The target is the valyl-tRNA synthetase modifier.

Target sequence: MQKIALVLSLLLISGANASGDNMEESLKIAKSFCSTNAECIDILSLQLDGAYEDGVRASKSKSEWNVLINRKTKQLNNLCDKAPNTEICFDYRNRLLEQYMRGLTN

Starting minibinder sequence: NVLSREEIAASLAVMRKKSTAYKDGTKSEEKKDEADYVFELIDDAQQTLADGDDVDDFDFDTAFAAFGYLIIATANQ

A model of the two together, with the target as the first chain:
């Protein structure tokens, strides 16, 4: 149900009411993209933490990590296809993959 | 731990509303094109729900990731 909490947060722009070690990291990463834009920070930090939690859930499966990483990479493959600023888009995609792998190896 | 159909529909509606505001608020044709990509993904998922089918997590997560990039692009203007 982590995705439910993430989705409902899109309806309510919330400050950090609860934090853990990964949410603190997710906030730092979000600020590197968003600077001081509070809405951007809130949404991206929840996305980055969500990628971490997806990794944690995937770590409980019987699948090999290389299979899981390849699947996530293919999921994100088209993210930047139409992005005119591919450098920023690839950087964001890479940070999502990093959070997923951190969750996978938790 | 999958989202329900109602949760997916609500999330898509929020993403569409915010993406519309971002598209209308920019003069950059590049950022408008990025918003149109997000609309394409949202439209496909909304049509799937309207047809009576489920939107799988892969398609939802892809739309959500594209929405995240749109926010980055518009926040830095």

Every structure and binding outcome here is a computed prediction, not a measurement.

## Variant 1

In the starting binder, Phe58 rests against target Gln75 and Phe60 grazes target Val7. Does Phe58Asp + Phe60Tyr compromise predicted binding?

No, it roughly matches the start, which remains the parent sequence. Asp58 still meets target Gln75, Tyr60 finds no steady partner, and binder Phe67 gains contact with target Ile43. Neither original phenylalanine appears essential.

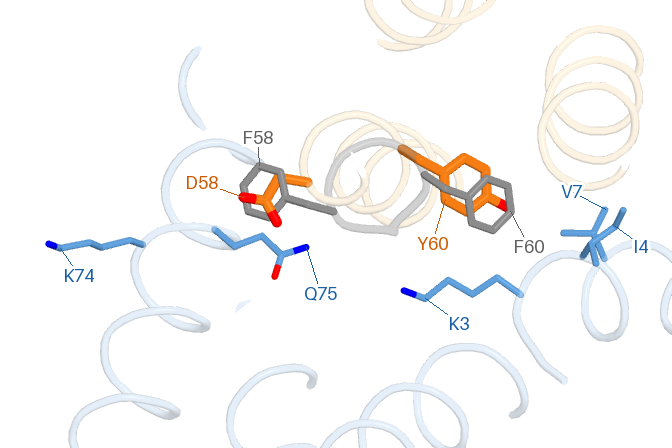
Phe58Asp + Phe60Tyr, with old side chains in gray, new ones in orange, and target residues, including Val7 and Gln75, in blue. Here and below, any dashes link polar atoms that lie close in one sampled model; the discussion ignores those that don't recur across predictions.

## Variant 2

Binder Glu30 touches target Pro84, while binder Asp61 forms a salt bridge with target Lys3 but lies near target Asp54. Does Glu30Gln + Asp61Leu leave predicted binding better or worse?

Worse. The binder cannot be placed reliably, so the loss of the salt bridge is only a possible cause.

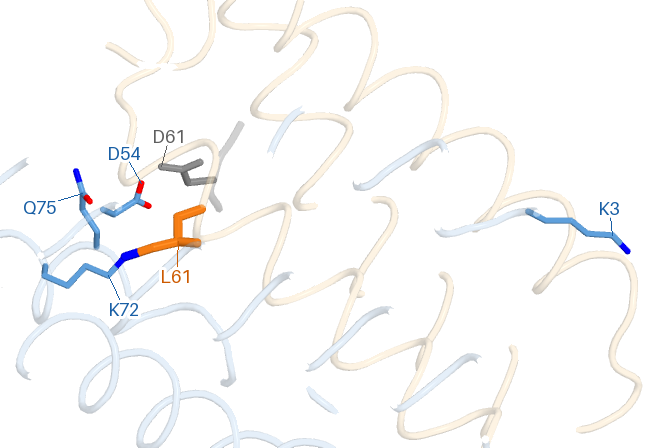
Asp61Leu with target Lys3, Asp54, Lys72 and Gln75.

## Variant 3

Binder Glu34 lies against target Pro84, and binder Thr62 brushes target Gln75. True or false: Glu34Asp + Thr62Arg strengthens predicted binding.

False; it is essentially unchanged. Asp34 keeps the proline contact, and Arg62 only skims target Gln75, Asn78 and Leu79, apparently adding little.

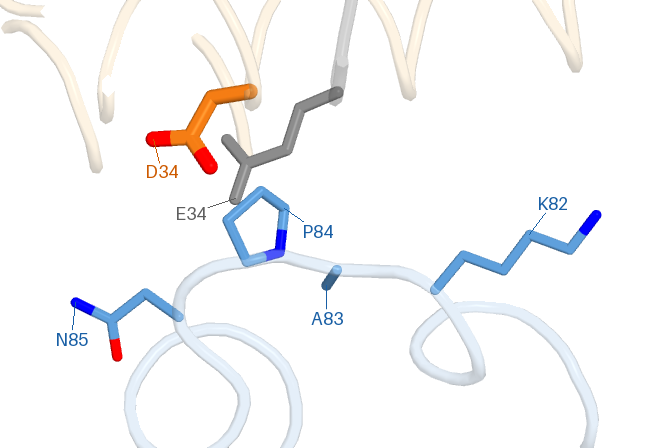
Glu34Asp with target Lys82, Ala83, Pro84 and Asn85.

## Variant 4

Binder Ser11 contacts target Val7, and binder Gly68 lies just within reach of target Leu44, Gln47 and Tyr92. Does Ser11Trp + Gly68Asn reduce predicted binding?

Yes, it reduces it, and no dependable arrangement emerges. Both mutations add bulk, so crowding is plausible at either site.

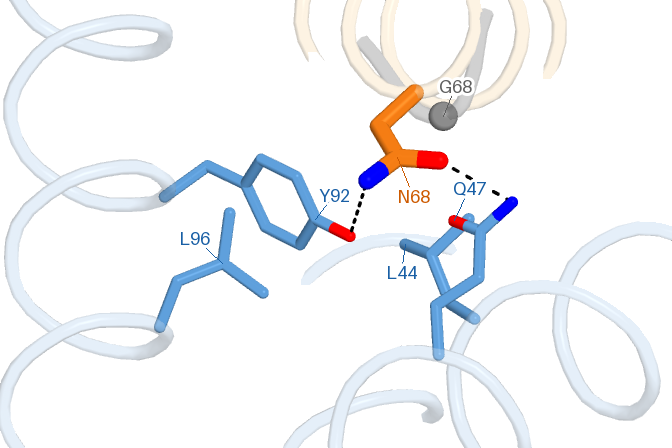
Gly68Asn with target Leu44, Gln47, Tyr92 and Leu96.

## Variant 5

Binder Lys18 makes a salt bridge to target Glu39, and binder Ala65 sits against target Leu79. Is the Lys18Val + Ala65Lys variant predicted to hold on more tightly?

Seemingly not; its modelled grip loosens, and its placement is uncertain. Valine cannot keep the salt bridge, and lysine brings charge to a hydrophobic contact. Either could be costly.

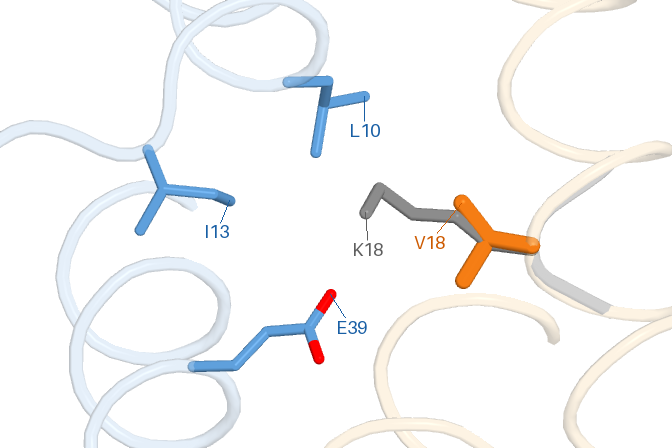
Lys18Val, overlaid on the parent's pose, with target Leu10, Ile13 and Glu39.

## Variant 6

Binder Tyr37, in helix 2, touches target Lys82 and hydrogen-bonds to the backbone of target Asn78. Binder Phe64, in helix 3, leans on target Gln47 and makes a backbone hydrogen bond to it. Does Tyr37Phe + Phe64Gly compromise predicted binding?

No, it is an improvement, and this becomes the parent sequence. The binder shifts, setting Phe37 against target Leu79, Lys82, Ala83 and Pro84, while Gly64 keeps the backbone bond. Binder Phe67 reaches target Ile43, though helix 1 loses some contact. Removing the hydroxyl may suit a largely nonpolar patch, or removing the ring at 64 may let helix 3 settle.

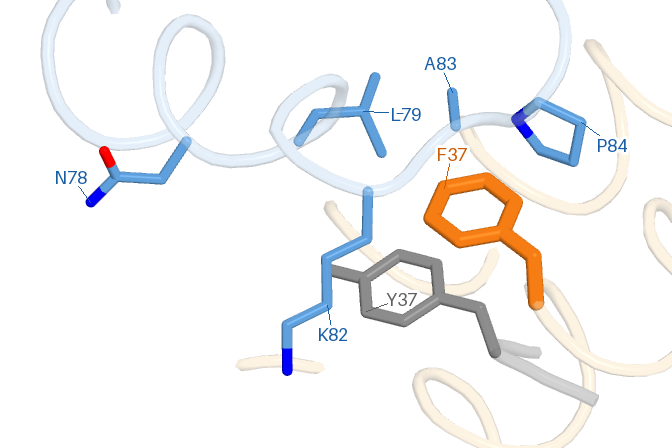
Tyr37Phe with target Asn78, Leu79, Lys82, Ala83 and Pro84.

## Variant 7

Binder Phe60 now grazes target Leu11, and binder Ile72 nestles among target Phe33, Leu44, Ile88 and Tyr92. Is Phe60Leu + Ile72Val predicted to bind better or worse than the parent sequence?

Worse, with no trustworthy pose. The shorter valine may underfill that hydrophobic pocket, although Leu60 could also contribute.

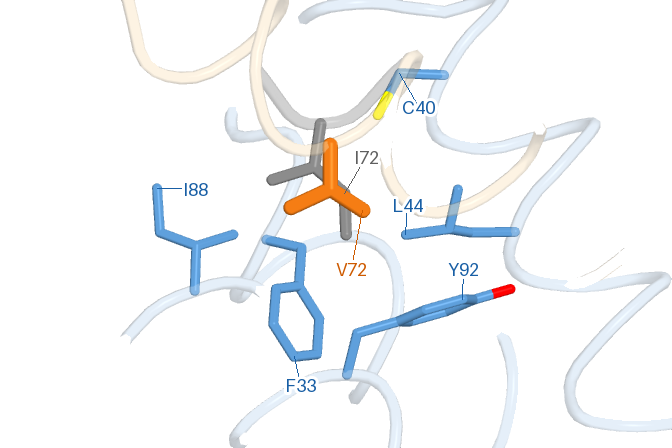
Ile72Val with target Phe33, Leu44, Ile88 and Tyr92.

## Variant 8

Binder Phe58 skims target Gln75. Binder Asp61 now pairs with target Lys72 but remains near the like charge of target Asp54. True or false: Phe58Asp + Asp61Arg strengthens predicted binding.

True, it improves, and both mutations join the parent sequence. In a shifted pose, Arg61 forms a salt bridge with target Asp54 and a hydrogen bond with target Ser14, despite nearby target Arg57. Asp58 lightly touches target Arg71 and Gln75. Turning repulsion into attraction at Asp54 is a likely reason, though Arg61 is not tested alone.

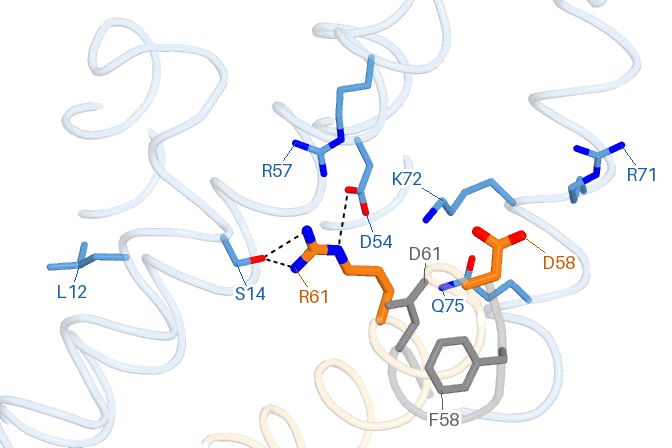
Phe58Asp + Asp61Arg with target Ser14, Asp54, Arg57, Arg71 and Gln75.

## Variant 9

In binder helix 1, Glu7 brushes target Leu10 and Ile13, and Ala10 brushes the same leucine. Does Glu7Trp + Ala10Phe reduce predicted binding?

Yes, it does. Trp7 meets target Leu8 and Leu12, and Phe10 meets target Ala5 and Ser9, but helix 3 loses hydrogen bonds to target Gln75 and Tyr92. The new packing may come at the expense of more valuable contacts.

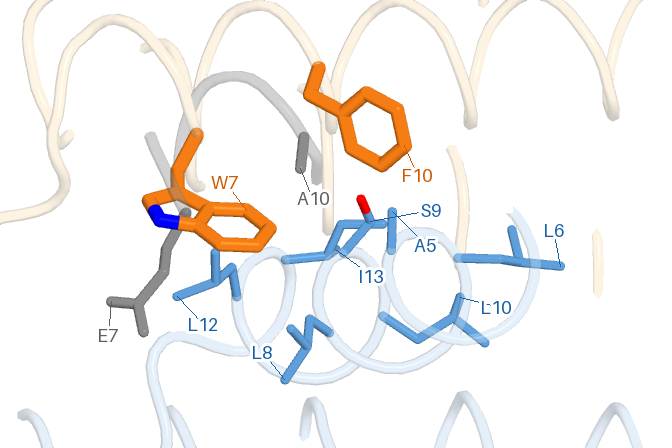
Glu7Trp + Ala10Phe with target Ala5, Leu8, Ser9 and Leu12.

## Variant 10

Binder Ser11 makes glancing contact with target Leu10 and Leu11, as binder Asp58 does with target Arg71 and Gln75. Is the Ser11Phe + Asp58Gln variant expected to hold on more tightly?

Seemingly not; its predicted grip loosens greatly, leaving the pose unresolved. As in variant 4, a large ring may not fit at position 11. Losing negative charge near target Arg71 could also hurt.

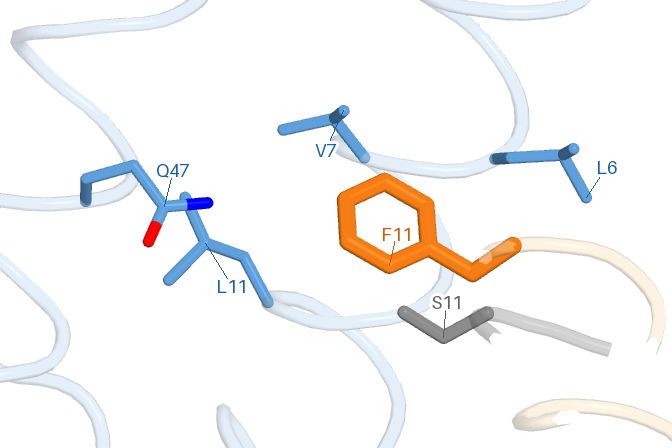
Ser11Phe with target Leu6, Val7, Leu11 and Gln47.

## Variant 11

Binder Arg61 engages target Asp54 and Ser14, and binder Ala65 makes a backbone hydrogen bond to target Tyr92. Does Arg61Glu + Ala65Leu compromise predicted binding?

Yes, it compromises it. The binder moves, Leu65 meets target Leu96 in place of that bond, and Glu61 pairs with target Lys72 while sitting near target Asp54. This resembles the earlier Asp61 arrangement, suggesting that repulsion returns, although leucine's bulk may matter too.

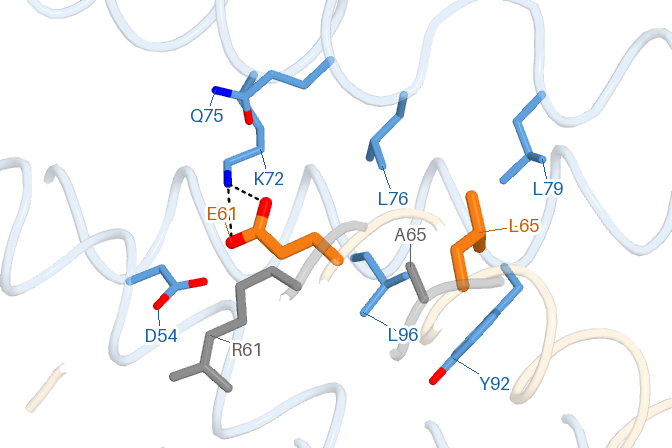
Arg61Glu + Ala65Leu with target Asp54, Lys72, Tyr92 and Leu96.

## Variant 12

Val2, in the binder's opening loop, has no steady partner, and binder Asp58 skims target Arg71 and Gln75. Does Val2Tyr + Asp58Asn leave predicted binding better or worse?

Worse. Tyr2 grazes target Arg57, and Asn58 rests on target Gln75. These contacts do not explain the decline, though neutral asparagine may forfeit attraction to target Arg71.

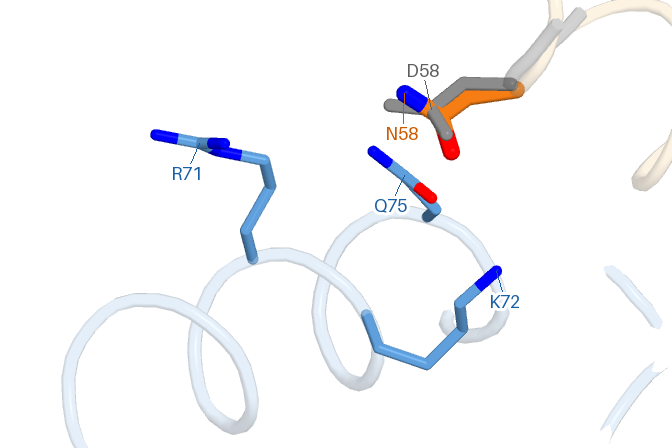
Asp58Asn with target Arg71, Lys72 and Gln75.

## Variant 13

Binder Gly64 lightly contacts target Gln47 and Tyr92, and binder Phe67 lies against target Ile43. True or false: Gly64Leu + Phe67Ala strengthens predicted binding.

False; it gets far weaker, and the complex cannot be modelled with confidence. Leucine may obstruct the close approach of helix 3, while alanine probably gives up hydrophobic packing.

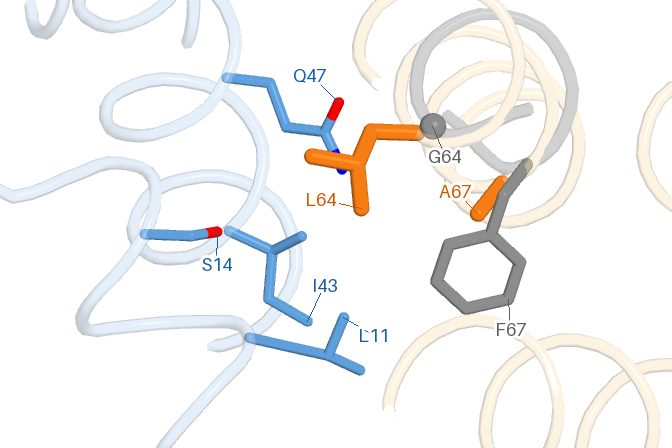
Gly64Leu + Phe67Ala with target Leu11, Ser14, Ile43 and Gln47.

## Variant 14

Binder Gly64 sits by target Gln47 and Tyr92. Binder Tyr69 fits among target Ala83, Pro84, Ile88, Cys89 and Tyr92, hydrogen-bonding to the backbone of target Asn85. Does Gly64Tyr + Tyr69Gly reduce predicted binding?

Yes, sharply, and no reliable pose remains. Glycine at 69 probably removes an anchor and may loosen the helix, while tyrosine returns bulk to 64.

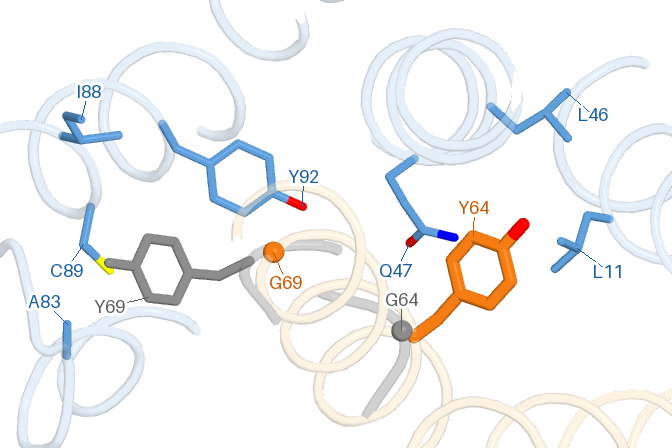
Gly64Tyr + Tyr69Gly, overlaid on the parent's pose, with target Gln47, Ala83, Ile88, Cys89 and Tyr92.

## Variant 15

Binder Ala10 grazes target Leu10, and binder Phe37 now only brushes target Asn78 and Leu79. Is the Ala10Met + Phe37Trp variant predicted to hold on more tightly?

Seemingly not; its computed grip loosens. Met10 finds no lasting contact. Trp37 presses against target Leu79 and Lys82, but binder Arg61 loses its bond to target Ser14 and its packing against target Asp54. The larger ring may disturb the fit elsewhere.

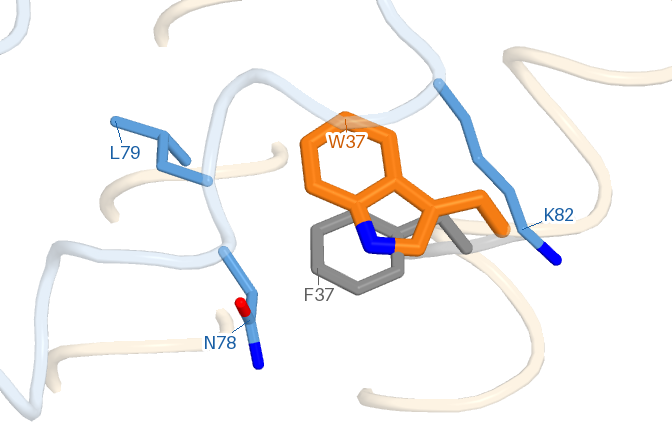
Phe37Trp with target Asn78, Leu79 and Lys82.

## Variant 16

Binder Val14 touches target Val7, and binder Lys18 pairs with target Glu39. Does Val14Asp + Lys18Arg compromise predicted binding relative to the parent sequence?

Yes, it does. Arg18 preserves the salt bridge, but Asp14 has no steady partner, and binder Leu3 and Arg61 lose interactions with target Ser14. Placing charge at a hydrophobic contact seems the likelier cause.

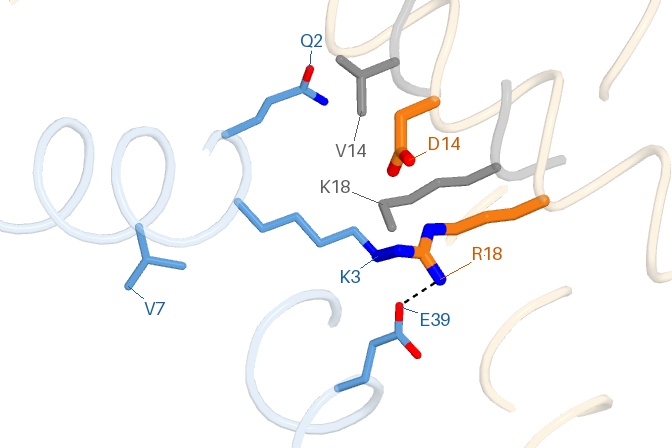
Val14Asp + Lys18Arg with target Gln2, Lys3, Val7 and Glu39.

## Variant 17

Binder Leu3 rests on target Ile13 and Ser14, and binder Val14 on target Val7. Is Leu3Ala + Val14Leu predicted to bind better or worse than the parent sequence?

Worse. Ala3 loses touch with the target, while Leu14 reaches target Ile4 and Val7. The binder shifts, and helix 3 loses hydrogen bonds to target Ser14 and Tyr92, which may outweigh the added packing.

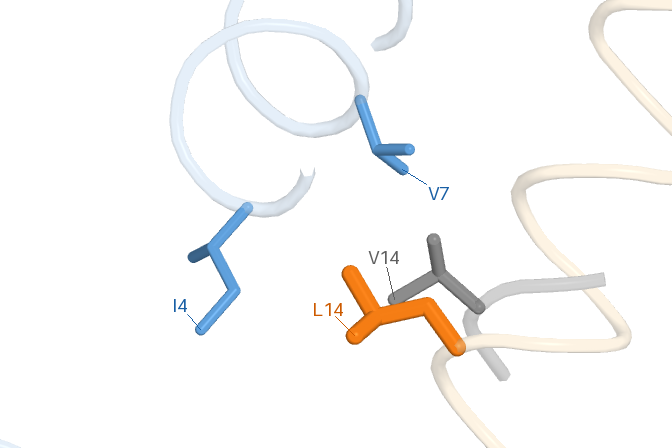
Val14Leu with target Ile4 and Val7.

## Variant 18

Binder Glu34 hydrogen-bonds to the backbone of target Ala83, and binder Thr62 bonds to target Gln75. True or false: Glu34Tyr + Thr62Phe strengthens predicted binding.

True, it improves greatly, and this becomes the parent sequence. Tyr34 lies along target Lys82, Ala83 and Pro84 and hydrogen-bonds to the backbone of target Leu79. Phe62 covers target Gln75, Leu76 and Leu79. The rings probably bury surface that the charged residues of variant 3 leave exposed, though their separate contributions are unknown.

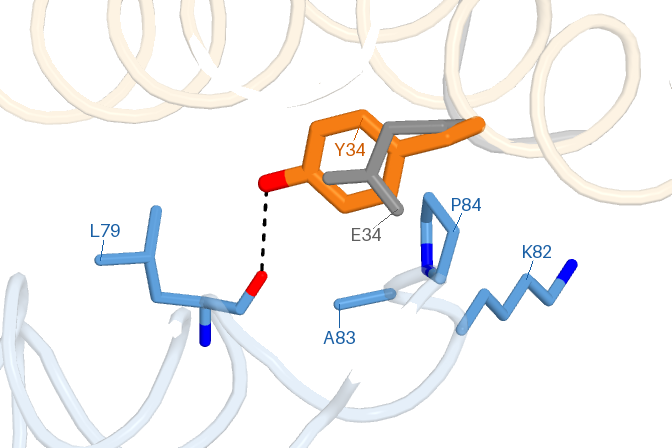
Glu34Tyr with target Leu79, Lys82, Ala83 and Pro84.

## Variant 19

Binder Leu3 now contacts target Leu12 and Ile13, while binder Phe62 spans target Gln75, Leu76 and Leu79. Does Leu3Tyr + Phe62Leu reduce predicted binding?

No, it holds about level, and the parent sequence stays. Tyr3 makes no steady contact, and Leu62 retains only target Leu79. New packing by binder Val2, Phe37 and Ala65 may compensate, or a smaller hydrophobic residue may suffice at 62.

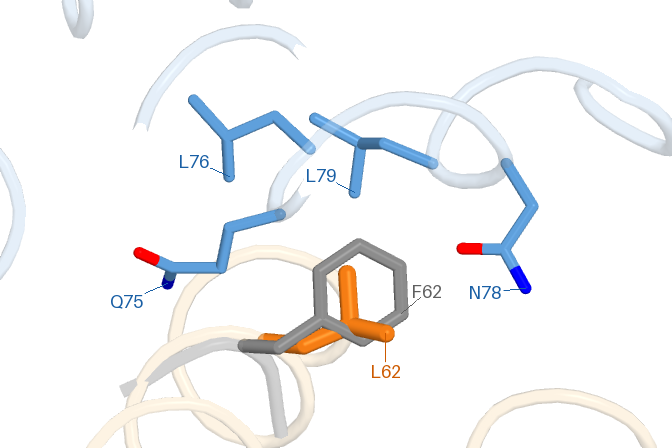
Phe62Leu with target Gln75, Leu76, Asn78 and Leu79.

## What the predictions favor

Variant 18 ranks best overall, with a confidently modelled interface and far better predicted binding than the start. It carries Glu34Tyr + Tyr37Phe + Phe58Asp + Asp61Arg + Thr62Phe + Phe64Gly.

Final sequence: NVLSREEIAASLAVMRKKSTAYKDGTKSEEKKDYADFVFELIDDAQQTLADGDDVDDDDFRFAGAAFGYLIIATANQ

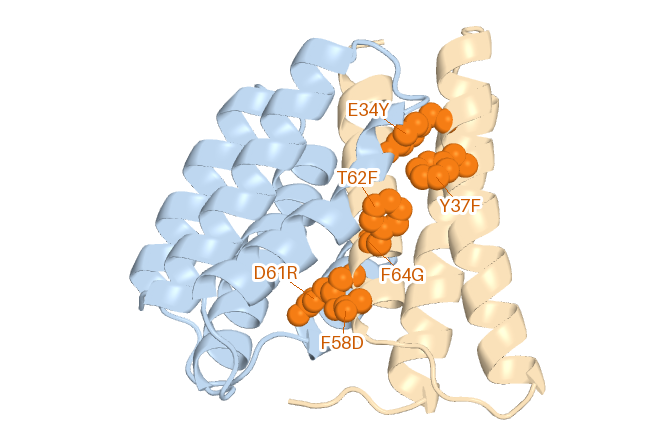
The final complex, with the target pale blue, the binder pale orange, and side chains that differ from the start as orange spheres.

The predictions favor a largely hydrophobic face on binder helix 3. Tyr69 fits against the target's Ala83 to Asn85 loop and the following helix, Ile72 sits among target Phe33, Leu44 and Tyr92, and Phe67 and Ile71 cover target Ile43. Around target Leu79 and Pro84, they favor binder tyrosine at 34 together with a hydrophobic residue at 62, and they lean toward phenylalanine at 37.

Complementary charges surround this core: binder Arg61 faces target Asp54, binder Asp58 faces target Arg71, and binder Lys18 faces target Glu39.

The predictions discourage enlarging binder positions 64, 65 and 68, shrinking 67, 69 and 72, placing acids at 14 or 61, and adding bulk at 7, 10 and 11. Because every variant pairs two mutations, each preference at a single position remains an inference.